# Designing a minibinder for a gamma-butyrobetaine hydroxylase-like domain

This site asks one small protein to handle several kinds of chemistry at once. It offers a strand with backbone groups available for hydrogen bonding, nonpolar patches rich in proline and aromatic residues, and charges of both signs. A binder has to cover the nonpolar surface without leaving nearby polar groups cut off from water and short of partners.

The target is a gamma-butyrobetaine hydroxylase-like N-terminal domain-containing protein from Burkholderiaceae, possibly a single domain of it. The structures and binding changes described here all come from computed assessments of each variant, and none is measured.

Target sequence: MTAPTELVLDHAARALTLRWADGGTQRIDYARLRRACPCAACRALRRRGMVVVAPADLTLAGVEPVGYGICVAFGDGHARGIYPWAYLAELRDDGENAPIDASCADV

Starting binder sequence: GQERIPISEEDAKNLKKMFELYKKWFKEGDYKSKKEIKDFLEEFEDDYKYHKKMVEEFGVSTKEMEKYYKDLKKEIESAIN

Predicted structure:
């Protein structure tokens, strides 16, 4: 797994684009990033069968590279998520052909 | 507006940043009891195990990561004792 060469934050569209080293690009909405947050608290919620909810208009306060991934701070104040590059790459695969949580009611 | 953040080879190898963030979060905390510090330590240790696994899958040595972990764990533990 190789790190991307560039991140693009499109704040108007509320989406993050990763430009992978192999030339591939991947686009993830901020709300999808929030729902997929892998911080300890969000992981604990998912282990309990709970769904993290994010509004479609969620803003992103900042992104900080941390070597093997990024730390993302959201406009709702949630800022402890560190997203490894491998985890981000898998988000595209899981939801590629449907809206985030298209199966709805992931409890 | 678009914001572009280049990722250099040096940035992609910087494993220390996670621990700088955890140290910042530890220092920002307003702890009312030793139990709250213990709770923070448990969260940190859980996240460390998760991220160590992810770094290993990334194909990068975790030797420096273990050093940073031990150093910060000691600092947090000294606040409990």
């Amino acid at each position: 797994m190789t790190a991307p060469t560039e991140l693009v934050l499109d704040h108007a569209a509320r989406a993050l684009t990763l430009r992978w080293a192999d030339g591939g690009t991947q686009r993830i909405d901020y709300a999808r990033l929030r729902r997929a947050c892998p911080c300890a608290a969000c992981r604990a919620l998912r282990r309990r069968g709970m769904v993290v909810v994010a509004p479609a208009d969620l803003t992103l306060a900042g992104v900080e590279p941390v070597g093997y991934g990024i730390c993302v701070a959201f406009g709702d104040g949630h800022a402890r998520g560190i997203y490894p590059w491998a985890y981000l790459a898998e988000l595209r695969d899981d939801g590629e052909n449907a809206p985030i949580d298209a199966s709805c009611a992931d409890v | 507006g678009q914001e572009r953040i280049p990722i250099s080879e040096e940035d992609a190898k910087n494993l220390k940043k996670m621990f700088e963030l955890y140290k910042k979060w530890f220092k920002e905390g307003d702890y009312k009891s030793k139990k709250e510090i213990k709770d923070f330590l448990e969260e940190f240790e859980d996240d460390y195990k998760y991220h160590k696994k992810m770094v290993e899958e990334f194909g990068v040595s975790t030797k420096e990561m273990e050093k940073y972990y031990k150093d910060l764990k000691k600092e947090i533990e000294s606040a409990i004792n």

The 81-residue binder pairs its N-terminal strand with a target strand and lays two helices against the neighbouring surface. Each trial edits the template, meaning the best design so far.

Trial 1. The edit M54Q replaces a methionine in the binder's second helix that rests on target P84. In the prediction, the variant roughly matches the template, which stays as it is. Glutamine also reaches P84, so its methylene groups may be an adequate substitute.

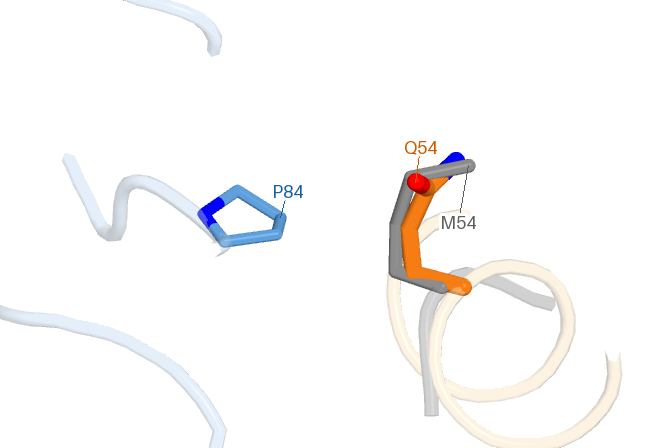
Binder edit M54Q beside target P84, with the old side chain in gray, the new one in orange and the target in blue. Only one of the repeated predictions is pictured each time, with dashes for its possible hydrogen bonds; the description keeps to bonds found in a majority of the models.

Trial 2. Q2N shortens a residue of the binder's strand that lies against target V8 and D10. Judged against the template, the modelled hold is neither firmer nor looser, and the edit is dropped. Asparagine keeps both contacts, suggesting that the extra methylene adds little.

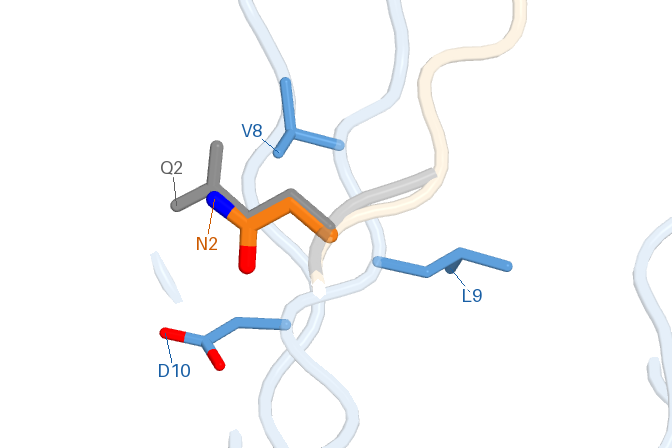
Binder edit Q2N with target V8, L9 and D10.

Trial 3. A12N changes a binder loop residue that grazes target A3, G67 and Y68, while F40W enlarges a second-helix ring that only brushes target R80. Applied to the template, the pair is predicted to be about binding-neutral and is not kept. Binder N12 hydrogen-bonds to target W85, and W40 remains peripheral. The new bond may merely repay the cost of taking an amide out of water.

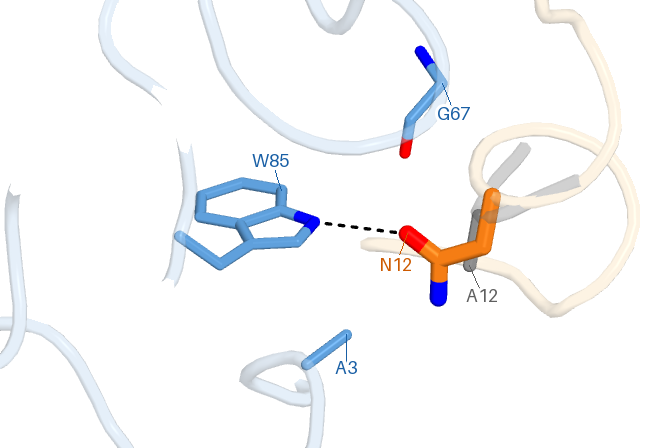
Binder edit A12N with target A3, G67 and W85.

Trial 4. E57K reverses the charge of a second-helix residue that has no lasting contact with the target. Carrying this edit, the modelled complex appears more stable, and the variant becomes the template. Binder K57 forms a salt bridge with target E90, the likely source of the gain. Elsewhere, binder L21 and Y22 now meet target I82, and binder M54 reaches target A86.

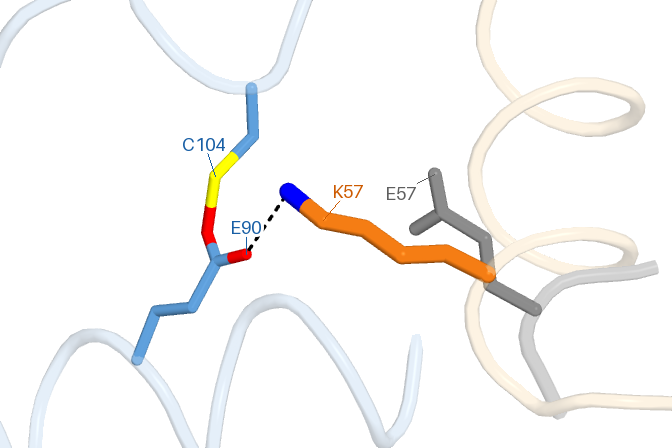
Binder edit E57K with target E90 and C104.

Trial 5. M54Q is applied with K57 in place, where the methionine touches target P84, A86 and Y87. Its computed influence on binding is about neutral, so the template stands. Glutamine retains only P84, which suggests that methionine's wider reach is worth little.

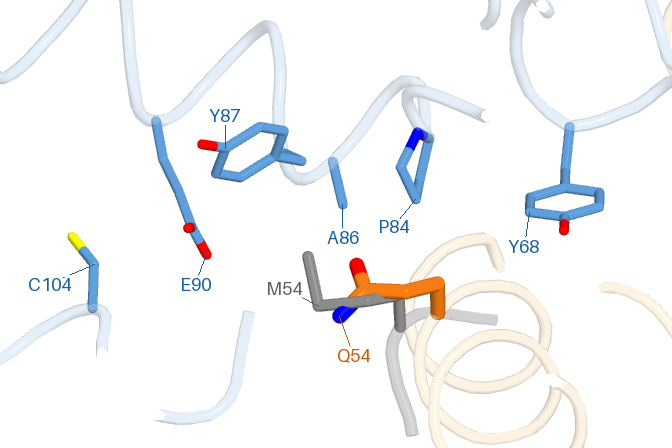
Binder edit M54Q with target P84, A86, Y87 and E90.

Trial 6. R4N replaces a strand arginine that lies on target E6 and V8 and forms a salt bridge with E6. Y50F removes the hydroxyl from a second-helix ring set against target P38, R43 and P84. The pair is predicted to outperform the template, and both edits are carried forward. Binder N4 hydrogen-bonds to E6, while F50 keeps the ring's contacts and adds target Y87. A largely nonpolar pocket may suit a ring with no hydroxyl to satisfy, although either edit could be responsible.

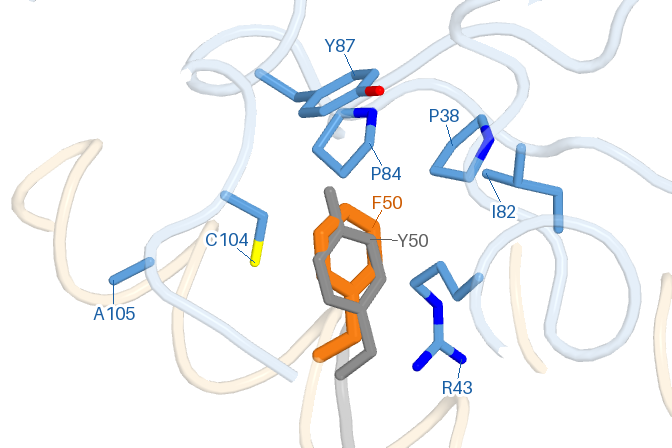
Binder edit Y50F among target P38, R43, P84 and Y87.

Trial 7. I7F enlarges a loop residue that contacts target P4, T5, L7, P65 and W85 and shares a backbone hydrogen bond with T5. K17G removes a first-helix side chain resting on target V66. The predicted hold is looser than the template's, and the pair is dropped. Binder F7 loses target L7 and the bond to T5, and G17 hardly reaches V66. The ring may disturb the end of the strand pairing, and glycine may destabilize the helix.

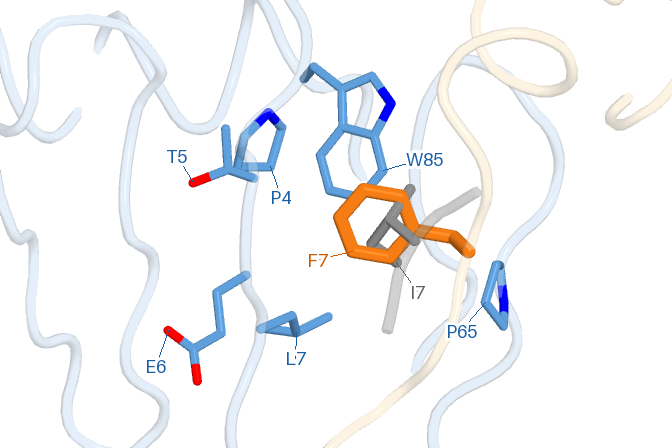
Binder edit I7F with target P4, T5, L7, P65 and W85.

Trial 8. K57E restores glutamate where the binder's lysine pairs with target E90. Applied to the template, it disfavors binding in the model, so lysine stays. The salt bridge gives way to two negative charges close together. With trial 4, this single edit supports charge complementarity as the reason lysine is preferred.

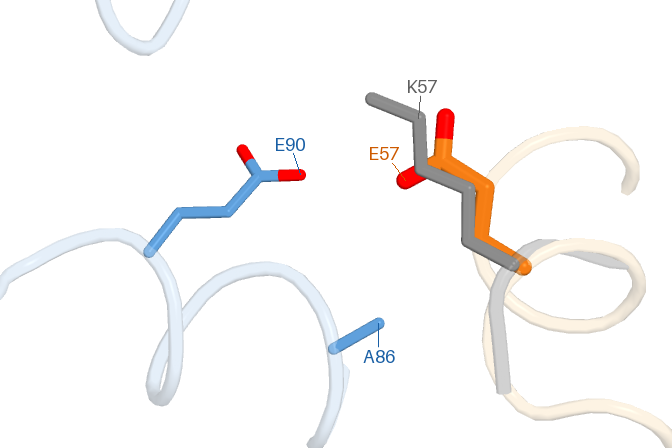
Binder edit K57E with target A86 and E90.

Trial 9. K17F puts a ring on the first helix where lysine meets target V66, and F50L replaces the ring lodged among target P38, R43, P84 and Y87. The modelled complex appears far less stable than the template's, and neither edit is kept. Binder F17 still touches V66, but L50 reaches only target R43 and C104, and binder N4 loses its bond to target E6. An underfilled pocket at position 50 is a plausible cause, though the edits are not separated.

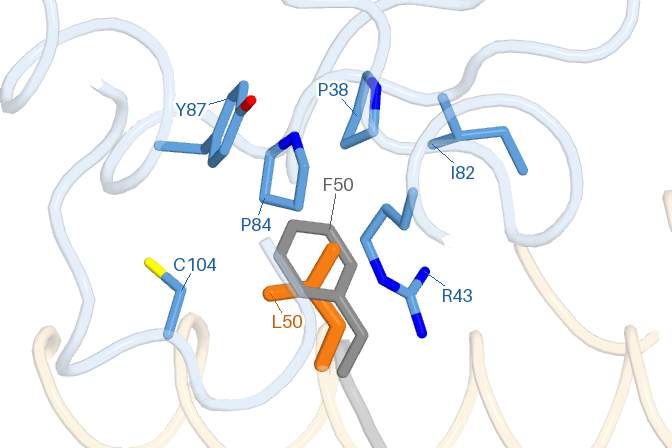
Binder edit F50L with target P38, R43, P84, Y87 and C104.

Trial 10. A12V and K13Y alter the binder's loop, where the A12 backbone hydrogen-bonds to target W85 and K13 leans on target Y68. Together they are predicted to disfavor binding, and the template is unchanged. Binder V12 touches target A3 but lacks the W85 bond, and Y13 only skims target G67 and Y68. Bulkier side chains may keep this loop from settling against the target.

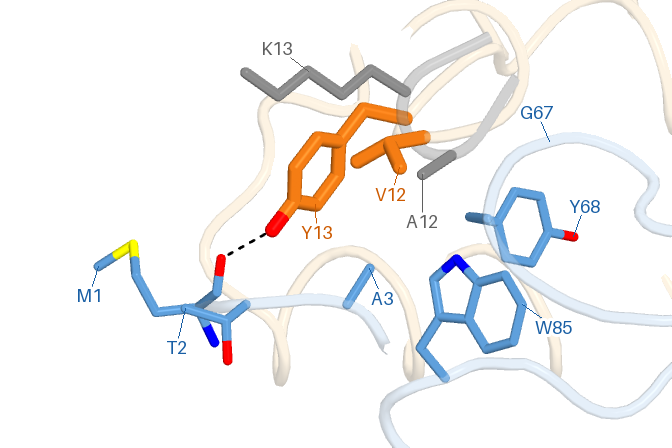
Binder edits A12V and K13Y with target A3, G67, Y68 and W85.

Trial 11. I7Y alone replaces the loop isoleucine that bonds to the backbone of target T5 and nestles among target P4, L7, P65 and W85. The variant is computed to underperform the template and is set aside. Tyrosine gains a hydrogen bond to the P4 backbone but loses the one to T5. Both aromatic replacements break that bond, suggesting that a ring is too bulky to preserve the strand pairing.

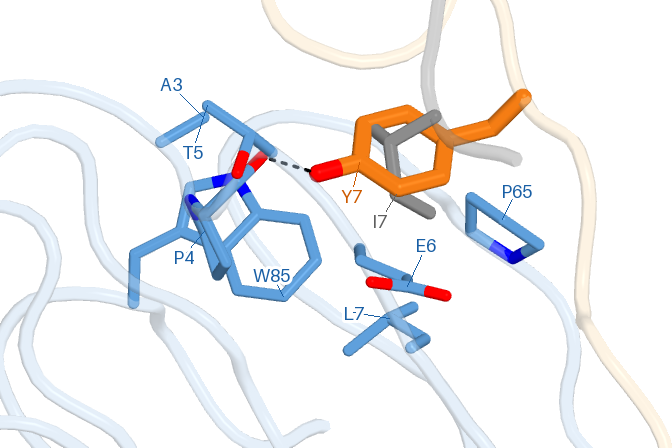
Binder edit I7Y with target P4, T5, L7, P65 and W85.

Trial 12. P6T changes a strand proline in glancing contact with target T5 and E6, and L21D changes a first-helix leucine seated on target C71 and I82. Judged against the template, the predicted hold is far looser, and both edits are discarded. Binder T6 stays marginal, whereas D21 gives up the leucine's packing and sits near target E64. Lost nonpolar contact and charge repulsion probably explain the fall, although P6T may contribute.

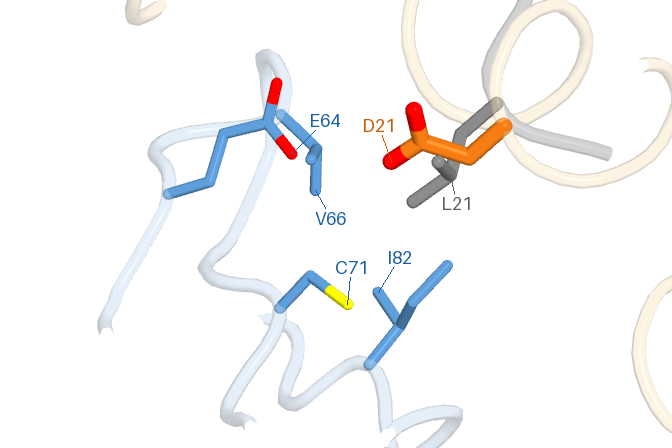
Binder edit L21D with target E64, V66, C71 and I82.

Trial 13. E43N and F50Q both fall in the second helix, where glutamate touches target A40 and phenylalanine meets target P38, R43, P84 and Y87. Applied to the template, they disfavor predicted binding and are not kept. Binder N43 retains A40, but Q50 holds on to R43 alone. As in trial 9, removing the ring costs the proline and tyrosine contacts, which may account for the result.

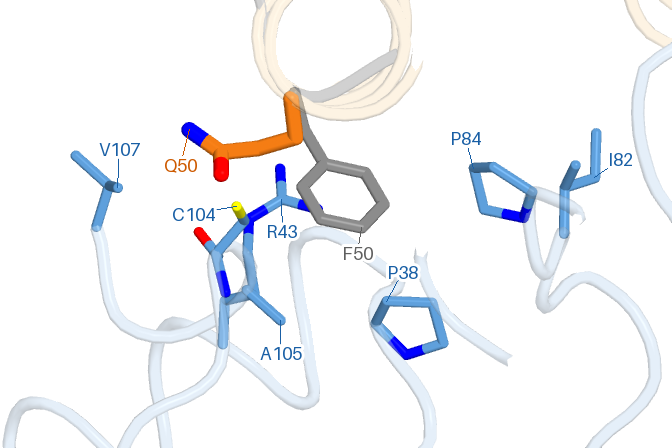
Binder edit F50Q with target P38, R43, I82 and P84.

Trial 14. M54Q, at the methionine touching target P84, A86 and Y87, now comes with S61D, at a loop serine with no regular target partner. The modelled complex appears more stable, and this variant becomes the template. Binder Q54 keeps P84 and hydrogen-bonds to the Y87 backbone, while D61 still has no partner. Farther away, binder K13 gains a backbone bond to target G67. The new bonds may help, but M54Q alone is neutral on earlier templates, so the gain could depend on D61 or on the trial 6 edits. The contacts do not reveal a role for D61.

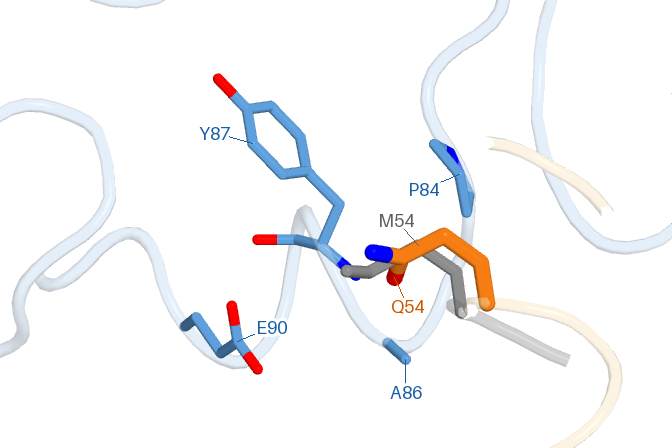
Binder edit M54Q with target P84, A86, Y87 and E90.

Trial 15. N4R and F50Y restore two starting residues. Binder N4 bonds to target E6 and touches target V8, and F50 sits among target P38, R43, P84 and Y87. The pair is predicted to disfavor binding strongly, so the template stands. Binder R4 regains its salt bridge with E6 but lies near the positive charge of target R19, while Y50 trades Y87 for target V107. Binder A12 also loses target W85. Repulsion, a poorly accommodated hydroxyl or both could be at work, consistent with trial 6.

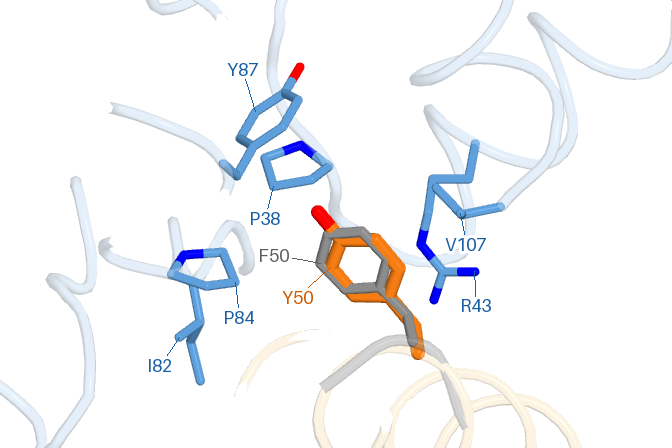
Binder edit F50Y with target P38, R43, P84, Y87 and V107.

Trial 16. L15V in the first helix and V55M in the second change two residues that press on target Y68. In the prediction, the variant about matches the template and is not adopted. Both new side chains still meet Y68, so this patch seems to tolerate some variation in nonpolar shape, unless opposite effects cancel.

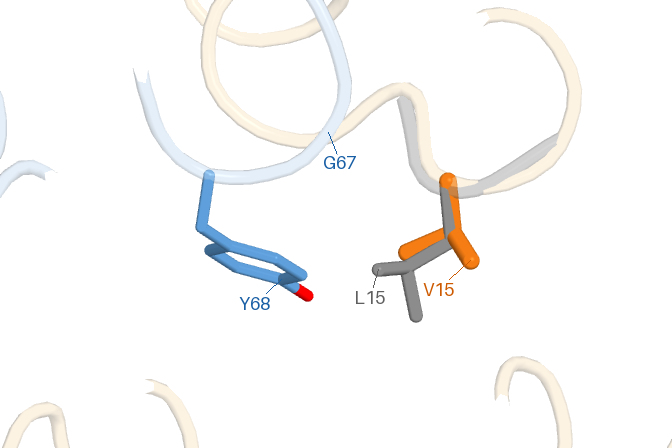
Binder edit L15V with target G67 and Y68.

Trial 17. P6K replaces the strand proline that lightly brushes target T5 and E6. The modelled hold is neither firmer nor looser, and proline stays. Lysine is just as peripheral, which probably explains the tolerance, even though neighbouring binder I7 loses contact with target E6 and P65.

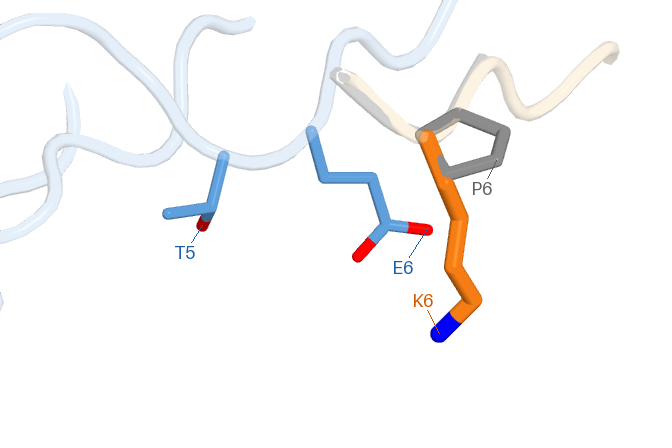
Binder edit P6K with target T5 and E6.

Trial 18. Q2K adds a positive charge where the binder's strand touches target D10. The edit is predicted to be about binding-neutral and is not kept. Lysine lies against target V8 and D10 without forming a salt bridge, so a nearby opposite charge is apparently not enough.

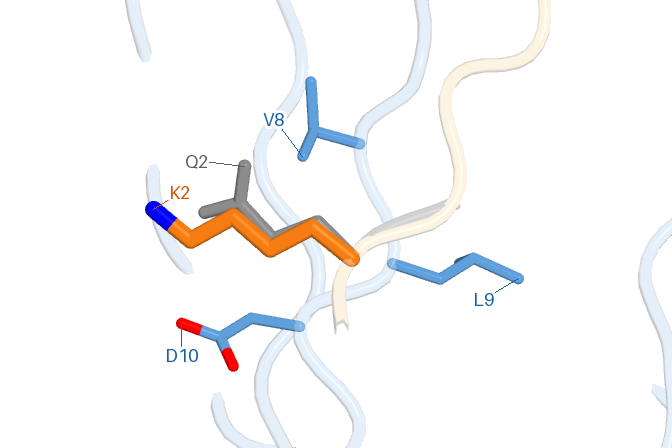
Binder edit Q2K with target V8, L9 and D10.

The best design overall is the template from trial 14, carrying R4N, Y50F, M54Q, E57K and S61D. It is predicted to bind far better than the starting design, and its interface is modelled with confidence.

Final binder sequence: GQENIPISEEDAKNLKKMFELYKKWFKEGDYKSKKEIKDFLEEFEDDYKFHKKQVEKFGVDTKEMEKYYKDLKKEIESAIN

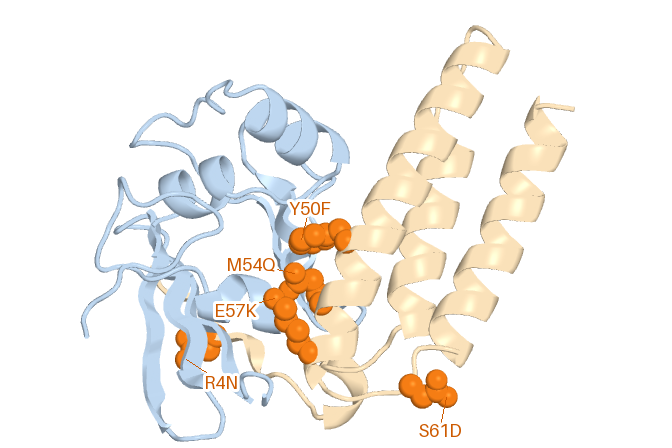
The whole final complex, with the target in pale blue, the binder in pale orange and side chains that differ from the start as orange spheres.

Against this target, the predictions favor a binder strand whose positions 1, 3, 5 and 7 pair with the backbone of target H11, L9, L7 and T5. Isoleucine suits position 7, and the following loop does well with A12 and K13, whose backbones bond to target W85 and G67. Nonpolar binder residues M18, L21, Y22 and W25 cover the patch around target V66, C71 and I82, while positions 15 and 55 supply nonpolar contact with target Y68.

On the second helix, the clearest preference is lysine at 57, opposite target E90. Phenylalanine at 50, against target P38, P84 and Y87, is favored together with asparagine at strand position 4, and glutamine at 54 together with aspartate at loop position 61. Binder D46 and D47 form salt bridges with target arginines, though no trial tests them, and positions 2 and 6 appear tolerant. The predictions argue against aromatic rings at 7 and an acid at 57. On the evidence of paired edits, they also discourage an acid at 21, added bulk at 12 and 13, loss of the ring at 50, and arginine at 4 combined with tyrosine at 50.